User: The target is a GntR family regulatory protein from Sinosporangium album, possibly just one domain of it.

Target: MPLPQQIAACLRADIHNGTLLPGQPLPSELRLAQQHGVCRHTVRCAIALLREQGTIYTIRAEGSYVGPRTAPKLRPPLKYEEIADDLRRQIHDGRLPTGRRLPNETTLATRYAVARDTIRAAINLLRDSRHVHTLPRRGTFITH

Starting binder: MSEKEKRLMQELARLIKEYNGKAVGFELLGYDERDDVFYFRVGPNAPLLIISKENAKKMIDYYRELIREEEQ

Co-folded model of the target and the binder:
């Protein structure tokens, strides 16, 4: 069995026996390479095998996580998640009233002192959980 | 760490062991009040895991749903 398949099988076994939990980030490619005594390319190939099988999933710029995607993540909240939670609290508290327009990305980026991409990611979380919806040419609104 | 935080992670540990089997080790290592996160490990030699209090609650709900689905 080629080394990538051997490493993938080891990781898959760890997932099935509960050593790696749903929502858990995989160790970095460097850490996995050190643990298995292989080069980083070999680890990358093993991760690709697991992704093809649906055992893990990858989020660009964040890394890979044990599936399914619906499992809560076992890592500290990222900045965009903190912002989404804060906006959700404002919606719940009525500080962002139902039916009202959400401040635009530039305004929110200034308020939270983050890049616009971070705000966009936060708004995507709110949209996915149906707290907001976007109307073309009109903006993003607090969902009833 | 307060008793409330201890009970939350004890319940999470119970559910993880129930779903994956009692042989799965769970070790609560600490709680950082500043960042509102727990540090824990599942199994000897397992990597350090970090979870927010909010996500610990969500993970409890997640495992309760998994266990309920298997009973059907």
């Amino acid at each position: 069995m080629p080394l990538p398949q051997q490493i993938a099988a080891c990781l898959r076994a760890d997932i099935h026996n509960g050593t790696l939990l749903p929502g858990q980030p995989l160790p970095s490619e460097l850490r996995l390479a050190q643990q298995h005594g292989v080069c980083r390319h070999t680890v990358r190939c093993a991760i690709a095998l697991l992704r093809e099988q649906g055992t893990i999933y990858t989020i660009r710029a964040e890394g890979s996580y044990v599936g399914p995607r619906t499992a809560p993540k076992l890592r500290p909240p990222l900045k965009y998640e903190e912002i989404a939670d804060d906006l959700r609290r404002q919606i719940h508290d009525g500080r962002l009233p139902t039916g009202r327009r959400l401040p635009n990305e530039t305004t929110l980026a200034t308020r939270y002192a983050v890049a616009r991409d971070t705000i966009r990611a936060a708004i995507n979380l709110l949209r996915d959980s149906r707290h907001v919806h976007t109307l073309p040419r009109r903006g993003t609104f607090i969902t009833h | 760490m307060s008793e409330k935080e201890k009970r939350l992670m004890q319940e999470l540990a119970r559910l993880i062991k129930e779903y994956n089997g009692k042989a799965v080790g769970f070790e609560l290592l600490g709680y950082d009040e500043r960042d509102d996160v727990f540090y824990f490990r599942v199994g000897p030699n397992a990597p350090l895991l970090i979870i927010s209090k909010e996500n610990a609650k969500k993970m409890i709900d997640y495992y309760r749903e998994l266990i309920r689905e298997e009973e059907q």

How does this 72-residue minibinder sit on it?

Advisor: It has no reliably placed binding position. All structures and outcomes here are computed, so they are plausible but untested by measurement. Each candidate edits the best binder so far, called the reference.

User: What do N20L, V24A, L49I and Y63R do together?

Advisor: Computed binding goes down. The edits fall in the binder's first helix, a loop, third strand and second helix, respectively. Neither version docks convincingly, so contacts cannot explain the drop.

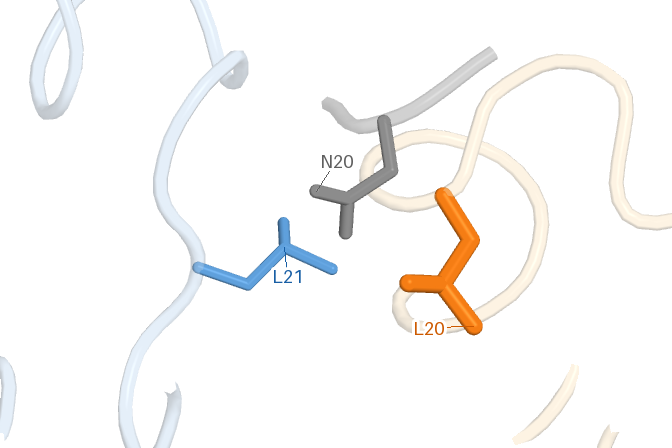
N20L near target Leu21, with the old binder overlaid on the new pose, the old side chain gray, the new one orange and target residues blue. Here and below, any dashes link polar atoms that lie close in one sampled model; some don't hold up in repeat predictions, and the text doesn't count them.

User: And M59Q, in the second helix?

Advisor: Predicted affinity is about the same. Swapping hydrophobic methionine for polar glutamine leaves the placement uncertain, and the starting design remains the reference.

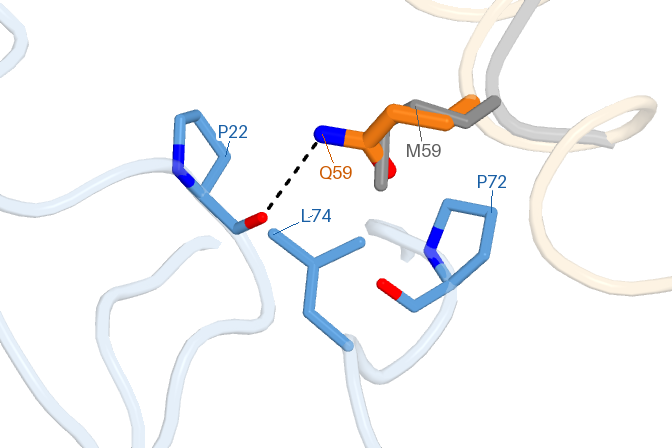
M59Q with target Pro22, Pro72 and Leu74.

User: What about I50V in the third strand, with E54S in the second helix?

Advisor: The predicted effect is positive, and this becomes the reference. A defined pose appears: binder Val50 forms a backbone-to-backbone hydrogen bond with target Arg75 and rests against target Pro76. Binder Ser54 has no lasting contact. A smaller side chain may let the strand approach, but removing the glutamate could also matter.

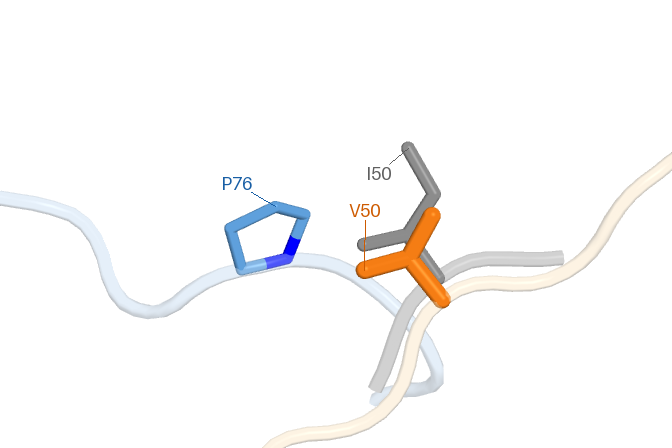
I50V with target Pro76.

User: How does N20H fare, in the first helix?

Advisor: Computed binding goes up, so the edit is kept. Binder Asn20 only lies against target Gly18. Histidine retains that contact, adds target Asn17 and hydrogen-bonds to the backbone of target His16. Its ring probably suits this helix end by offering both a flat surface and a polar nitrogen.

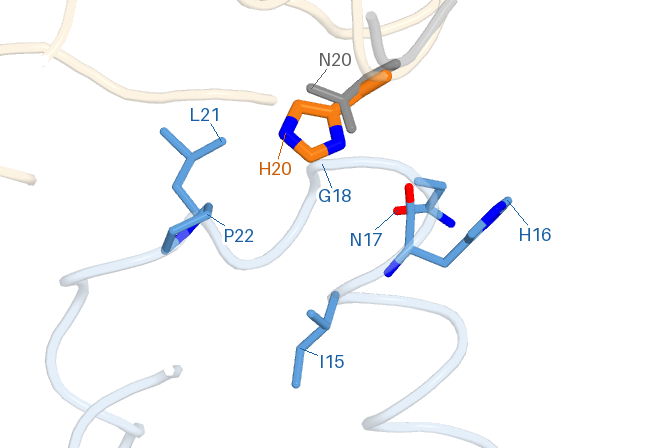
N20H with target His16, Asn17 and Gly18.

User: What happens with Y63M, in the second helix?

Advisor: Predicted affinity is much lower. Binder Tyr63 only grazes target Leu21 and Pro22, and methionine has no steady contact. So small a loss hardly explains the drop, though the ring might also support the binder's own fold.

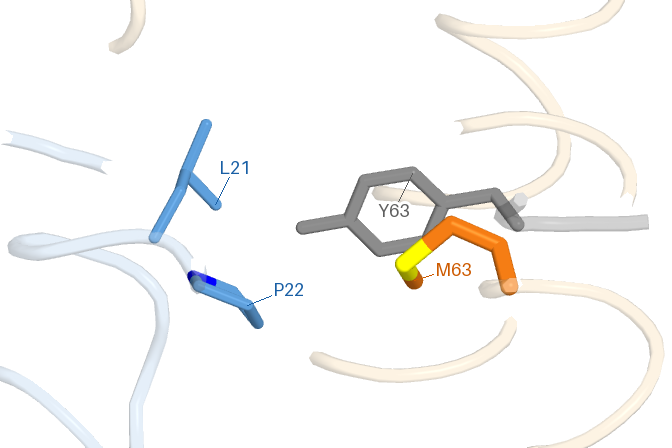
Y63M with target Leu21 and Pro22.

User: And V24I in a loop, with F40H in the second strand?

Advisor: This candidate is far less likely to bind, by the model. In the reference, binder Val24 brushes target Asn17 and Gly18, while binder Phe40 presses on target Leu74. With the edits, the pose becomes unreliable. A more polar ring may suit leucine poorly, although either edit could be responsible.

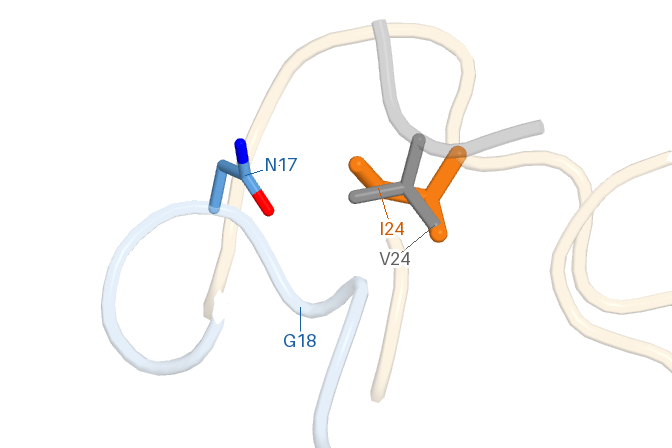
V24I with target Asn17 and Gly18.

User: What about F40I and I51D, in the second and third strands?

Advisor: Computed binding goes down sharply. Both original residues contact target Leu74, and neither replacement does. Binder Asp51 forms a salt bridge with target Arg75, but the pose shifts, binder Val50 loses its backbone bond, and binder Arg41 nears the like-charged target Arg89. The new charge pair apparently cannot make up for all this.

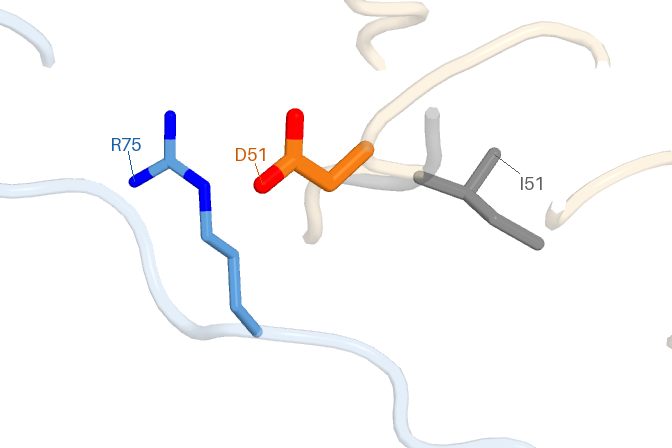
I51D with target Arg75, the old binder overlaid on the new pose.

User: What does V50L do in the third strand?

Advisor: The predicted effect is negative. Leucine keeps the backbone bond to target Arg75 and the contact with target Pro76, so contacts give no explanation. Valine's compact shape and preference for strands may fit better.

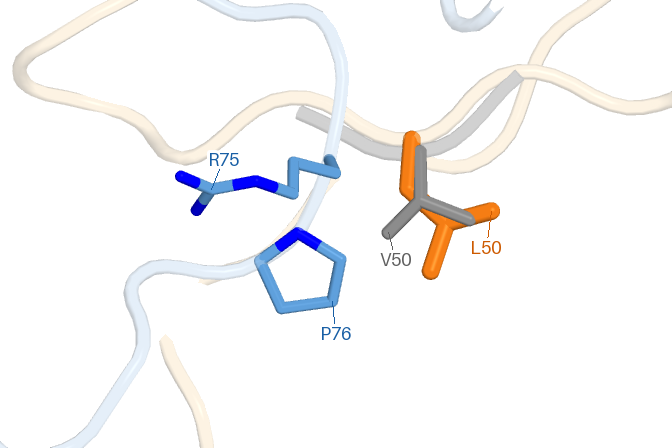
V50L with target Arg75 and Pro76.

User: And D35R in a loop, with K58R in the second helix?

Advisor: Predicted affinity is higher, and both edits join the reference. Binder Asp35 has no stable partner, whereas Arg35 forms a salt bridge with target Glu82 and a hydrogen bond to the backbone of target Pro77. Binder position 58 lies against target Pro72 either way, and binder Ser54 gains a hydrogen bond to target Asp85. A positive charge plausibly suits this acidic patch, though neither edit is tested alone.

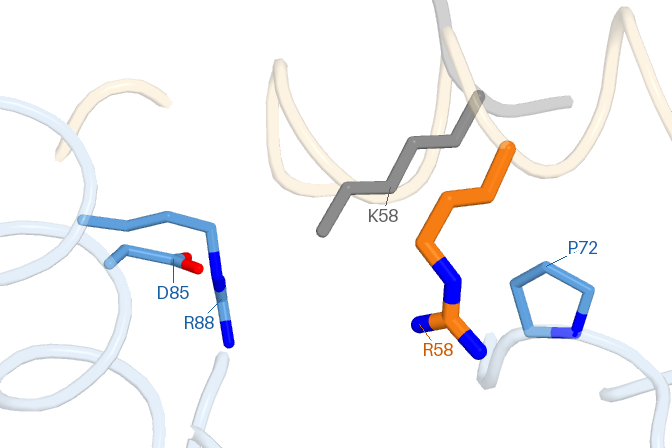
K58R with target Pro72, Asp85 and Arg88.

User: How about I16Y in the first helix, with V50K in the third strand?

Advisor: The predicted effect is strongly negative. Binder Tyr16 keeps isoleucine's contact with target Leu21 and adds a backbone bond to target Gly18. Binder Lys50 retains the backbone bond to target Arg75 but stops packing against it. Placing lysine near arginine may be costly, but the contacts leave the size of the drop unexplained.

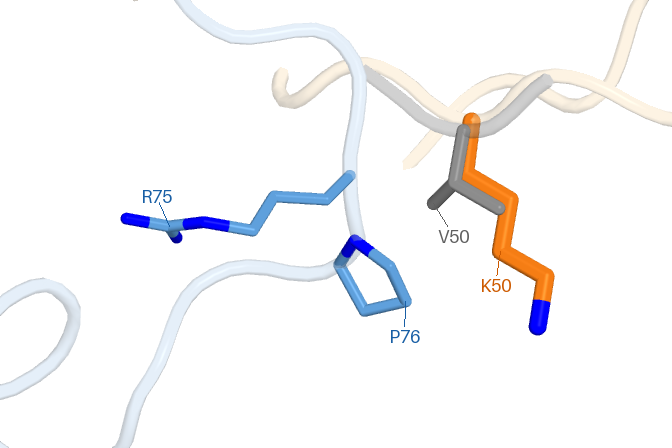
V50K with target Arg75 and Pro76.

User: What about D36Q and V37L in the second strand, with Y62F and E71R in the second helix?

Advisor: The binder is more likely to bind, by the model, and all four carry forward. Binder Gln36 hydrogen-bonds to target Arg89, where aspartate has no steady contact. Binder Leu37 stays on target Pro77, and binder Phe62 on target Pro22, Pro68 and Ala71, a nonpolar patch that seems not to need tyrosine's hydroxyl. Binder position 71 remains out of contact, while binder Leu49 gains target Leu74. No single edit can take the credit.

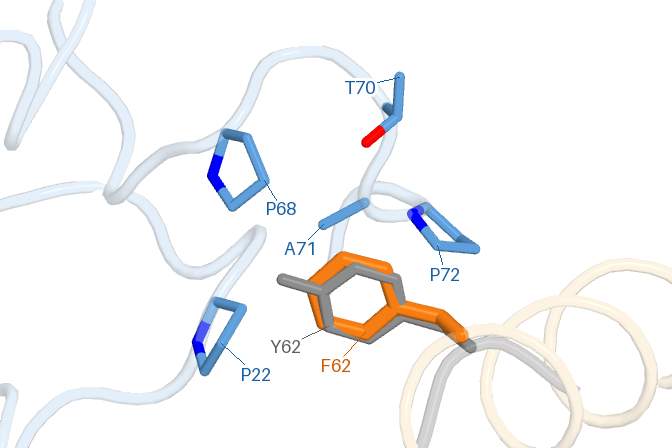
Y62F with target Pro22, Pro68 and Ala71.

User: And R35H, Q36H, L49M and V50F, across that loop and the second and third strands?

Advisor: Computed binding goes down a long way. Binder His35 trades the salt bridge to target Glu82 for contact with target Tyr80, and binder His36 loses the bond to target Arg89. Binder Met49 keeps leucine's partners, while binder Phe50 holds its backbone bond but moves from target Pro76 to Pro77 and Glu81. Binder Asp32 also nears that glutamate, so poorer charge matching may contribute.

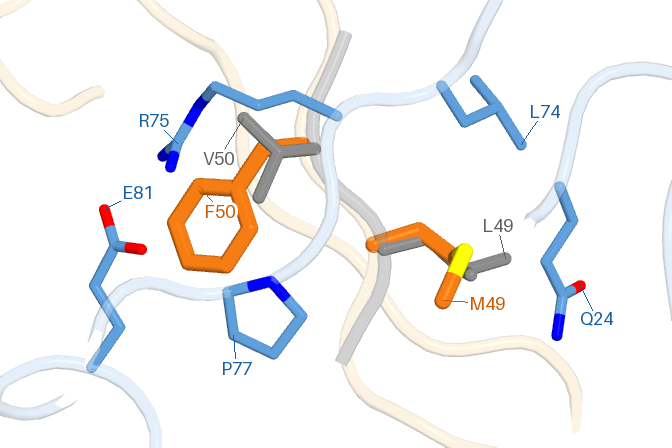
V50F and L49M with target Gln24, Leu74, Arg75, Pro77 and Glu81, the old binder overlaid on the new pose.

User: What do Y19E in the first helix and V42I in the second strand do?

Advisor: Predicted affinity is essentially unchanged, so the reference stands. Binder position 19 has no steady contact either way, and isoleucine, similar to valine, still meets target Leu21.

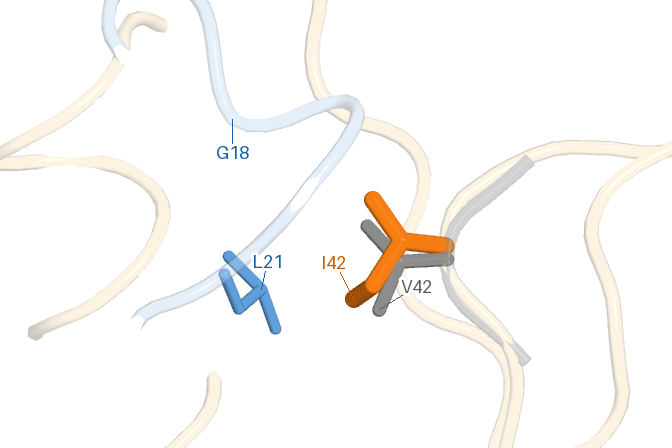
V42I with target Gly18 and Leu21.

User: What about H20T, V50K, I51Q and S54M, spanning both helices and the third strand?

Advisor: Predicted affinity is far lower. Binder Thr20 loses the bond to target His16, and binder Lys50 only skims target Arg75, without the backbone bond. Binder Gln51 exchanges contact with target Leu74 for bonds to the backbone of target Lys73 and Arg75. Binder position 54 goes from grazing target Asp85 to grazing target Arg88. Binder Phe40 also leaves target Leu74, so several anchors seem to weaken together.

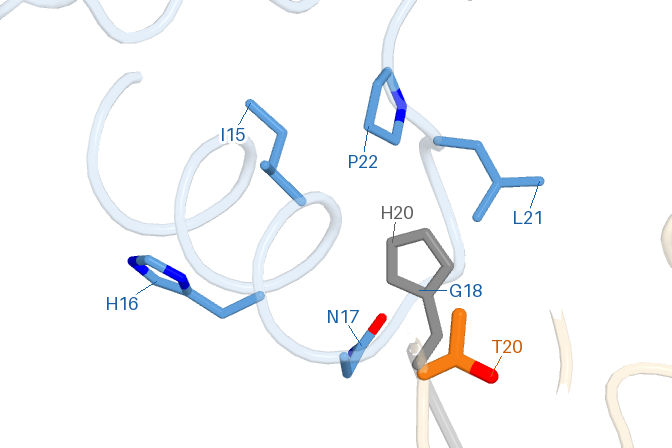
H20T with target His16, Gly18 and Leu21.

User: And H20R with V50P, in the first helix and third strand?

Advisor: By the model, this candidate is much less likely to bind. Binder Arg20 keeps only target Gly18, losing the bond to target His16. Binder Pro50 still touches target Arg75 and Pro76, but the backbone bond disappears, probably because proline has no amide hydrogen to donate. The salt bridge to target Glu82 also goes.

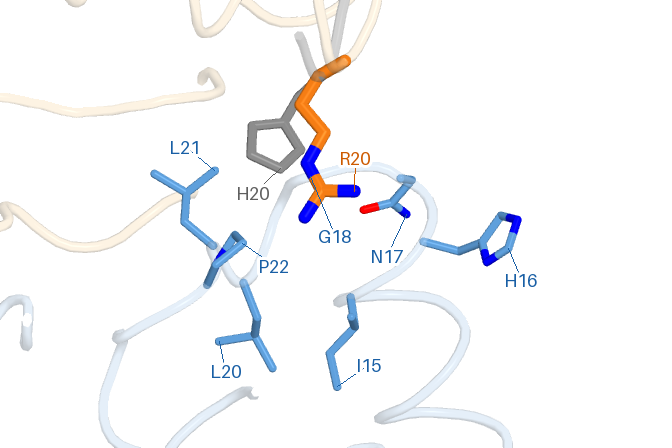
H20R with target His16, Asn17 and Gly18.

User: How do I16V and L49Y fare, in the same helix and strand?

Advisor: The predicted effect is negative. The shorter binder Val16 no longer reaches target Leu21. Binder Tyr49 keeps leucine's contacts with target Gln24 and Leu74, adding Leu21 and a hydrogen bond to Gln24. However, the pose shifts, and contacts with target Pro76, Pro77 and Glu82 are lost, perhaps to accommodate the ring.

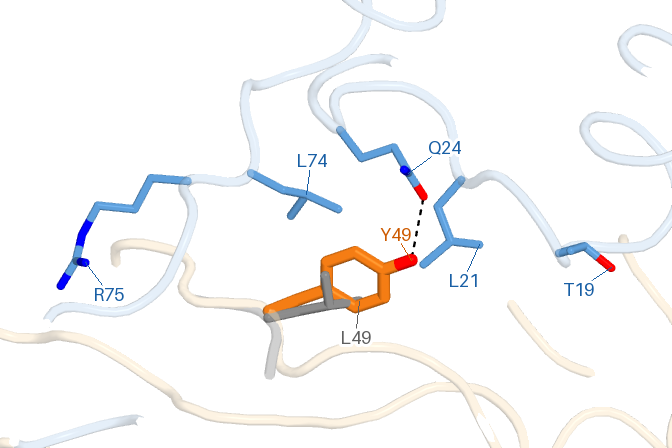
L49Y with target Leu21, Gln24 and Leu74, the old binder overlaid on the new pose.

User: What about V24A in a loop, with L49W in the third strand?

Advisor: Computed binding goes down. Binder Ala24 loses valine's faint contact with target Asn17 and Gly18. Binder Trp49 adds target Pro25 to leucine's partners, but binder Ile16 leaves target Leu21 and binder Tyr63 leaves target Pro22. The bulk may disturb neighboring contacts, though the alanine could contribute.

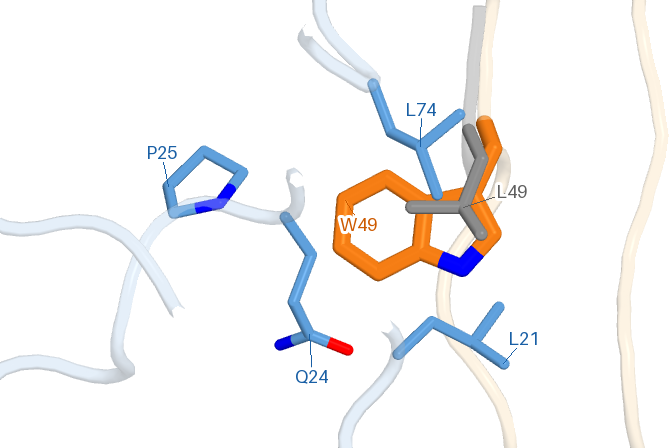
L49W with target Gln24, Pro25 and Leu74.

User: Which design is best overall?

Advisor: It is the one carrying N20H, D35R, D36Q, V37L, I50V, E54S, K58R, Y62F and E71R. Its predicted affinity is far higher than the starting design's, and its interface is confidently modelled.

Final binder: MSEKEKRLMQELARLIKEYHGKAVGFELLGYDERRQLFYFRVGPNAPLLVISKSNAKRMIDFYRELIREERQ

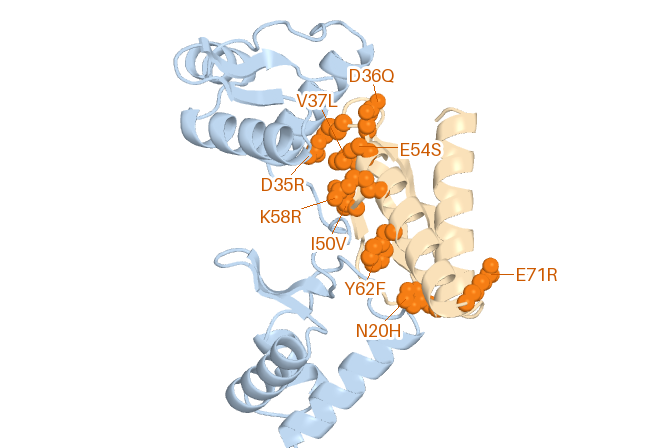
The final complex, with the target pale blue, the binder pale orange and side chains that differ from the start as orange spheres.

User: What does this target want from a binder?

Advisor: The predictions favor hydrophobic cover for its leucines and prolines. Binder Phe40, Leu49, Ile51 and Met59 surround target Leu74, while binder Ile16 and Val42 meet target Leu21. The binder's aromatic Phe62 and Tyr63 cover target Pro22, and its Leu37 meets target Pro77. Binder position 50 does best with compact valine, its backbone bonded to target Arg75.

Around this core, the predictions favor histidine at binder position 20 for the backbone of target His16. They also support, from combined edits only, a positive charge at binder position 35 for target Glu82 and a hydrogen-bonding glutamine at 36 for target Arg89.

They argue against larger, charged or proline residues at binder position 50 and against methionine at 63. Less certainly, they disfavor polar residues at 40 or 51 and large rings at 49. A new contact seems to be of little use when it displaces established ones.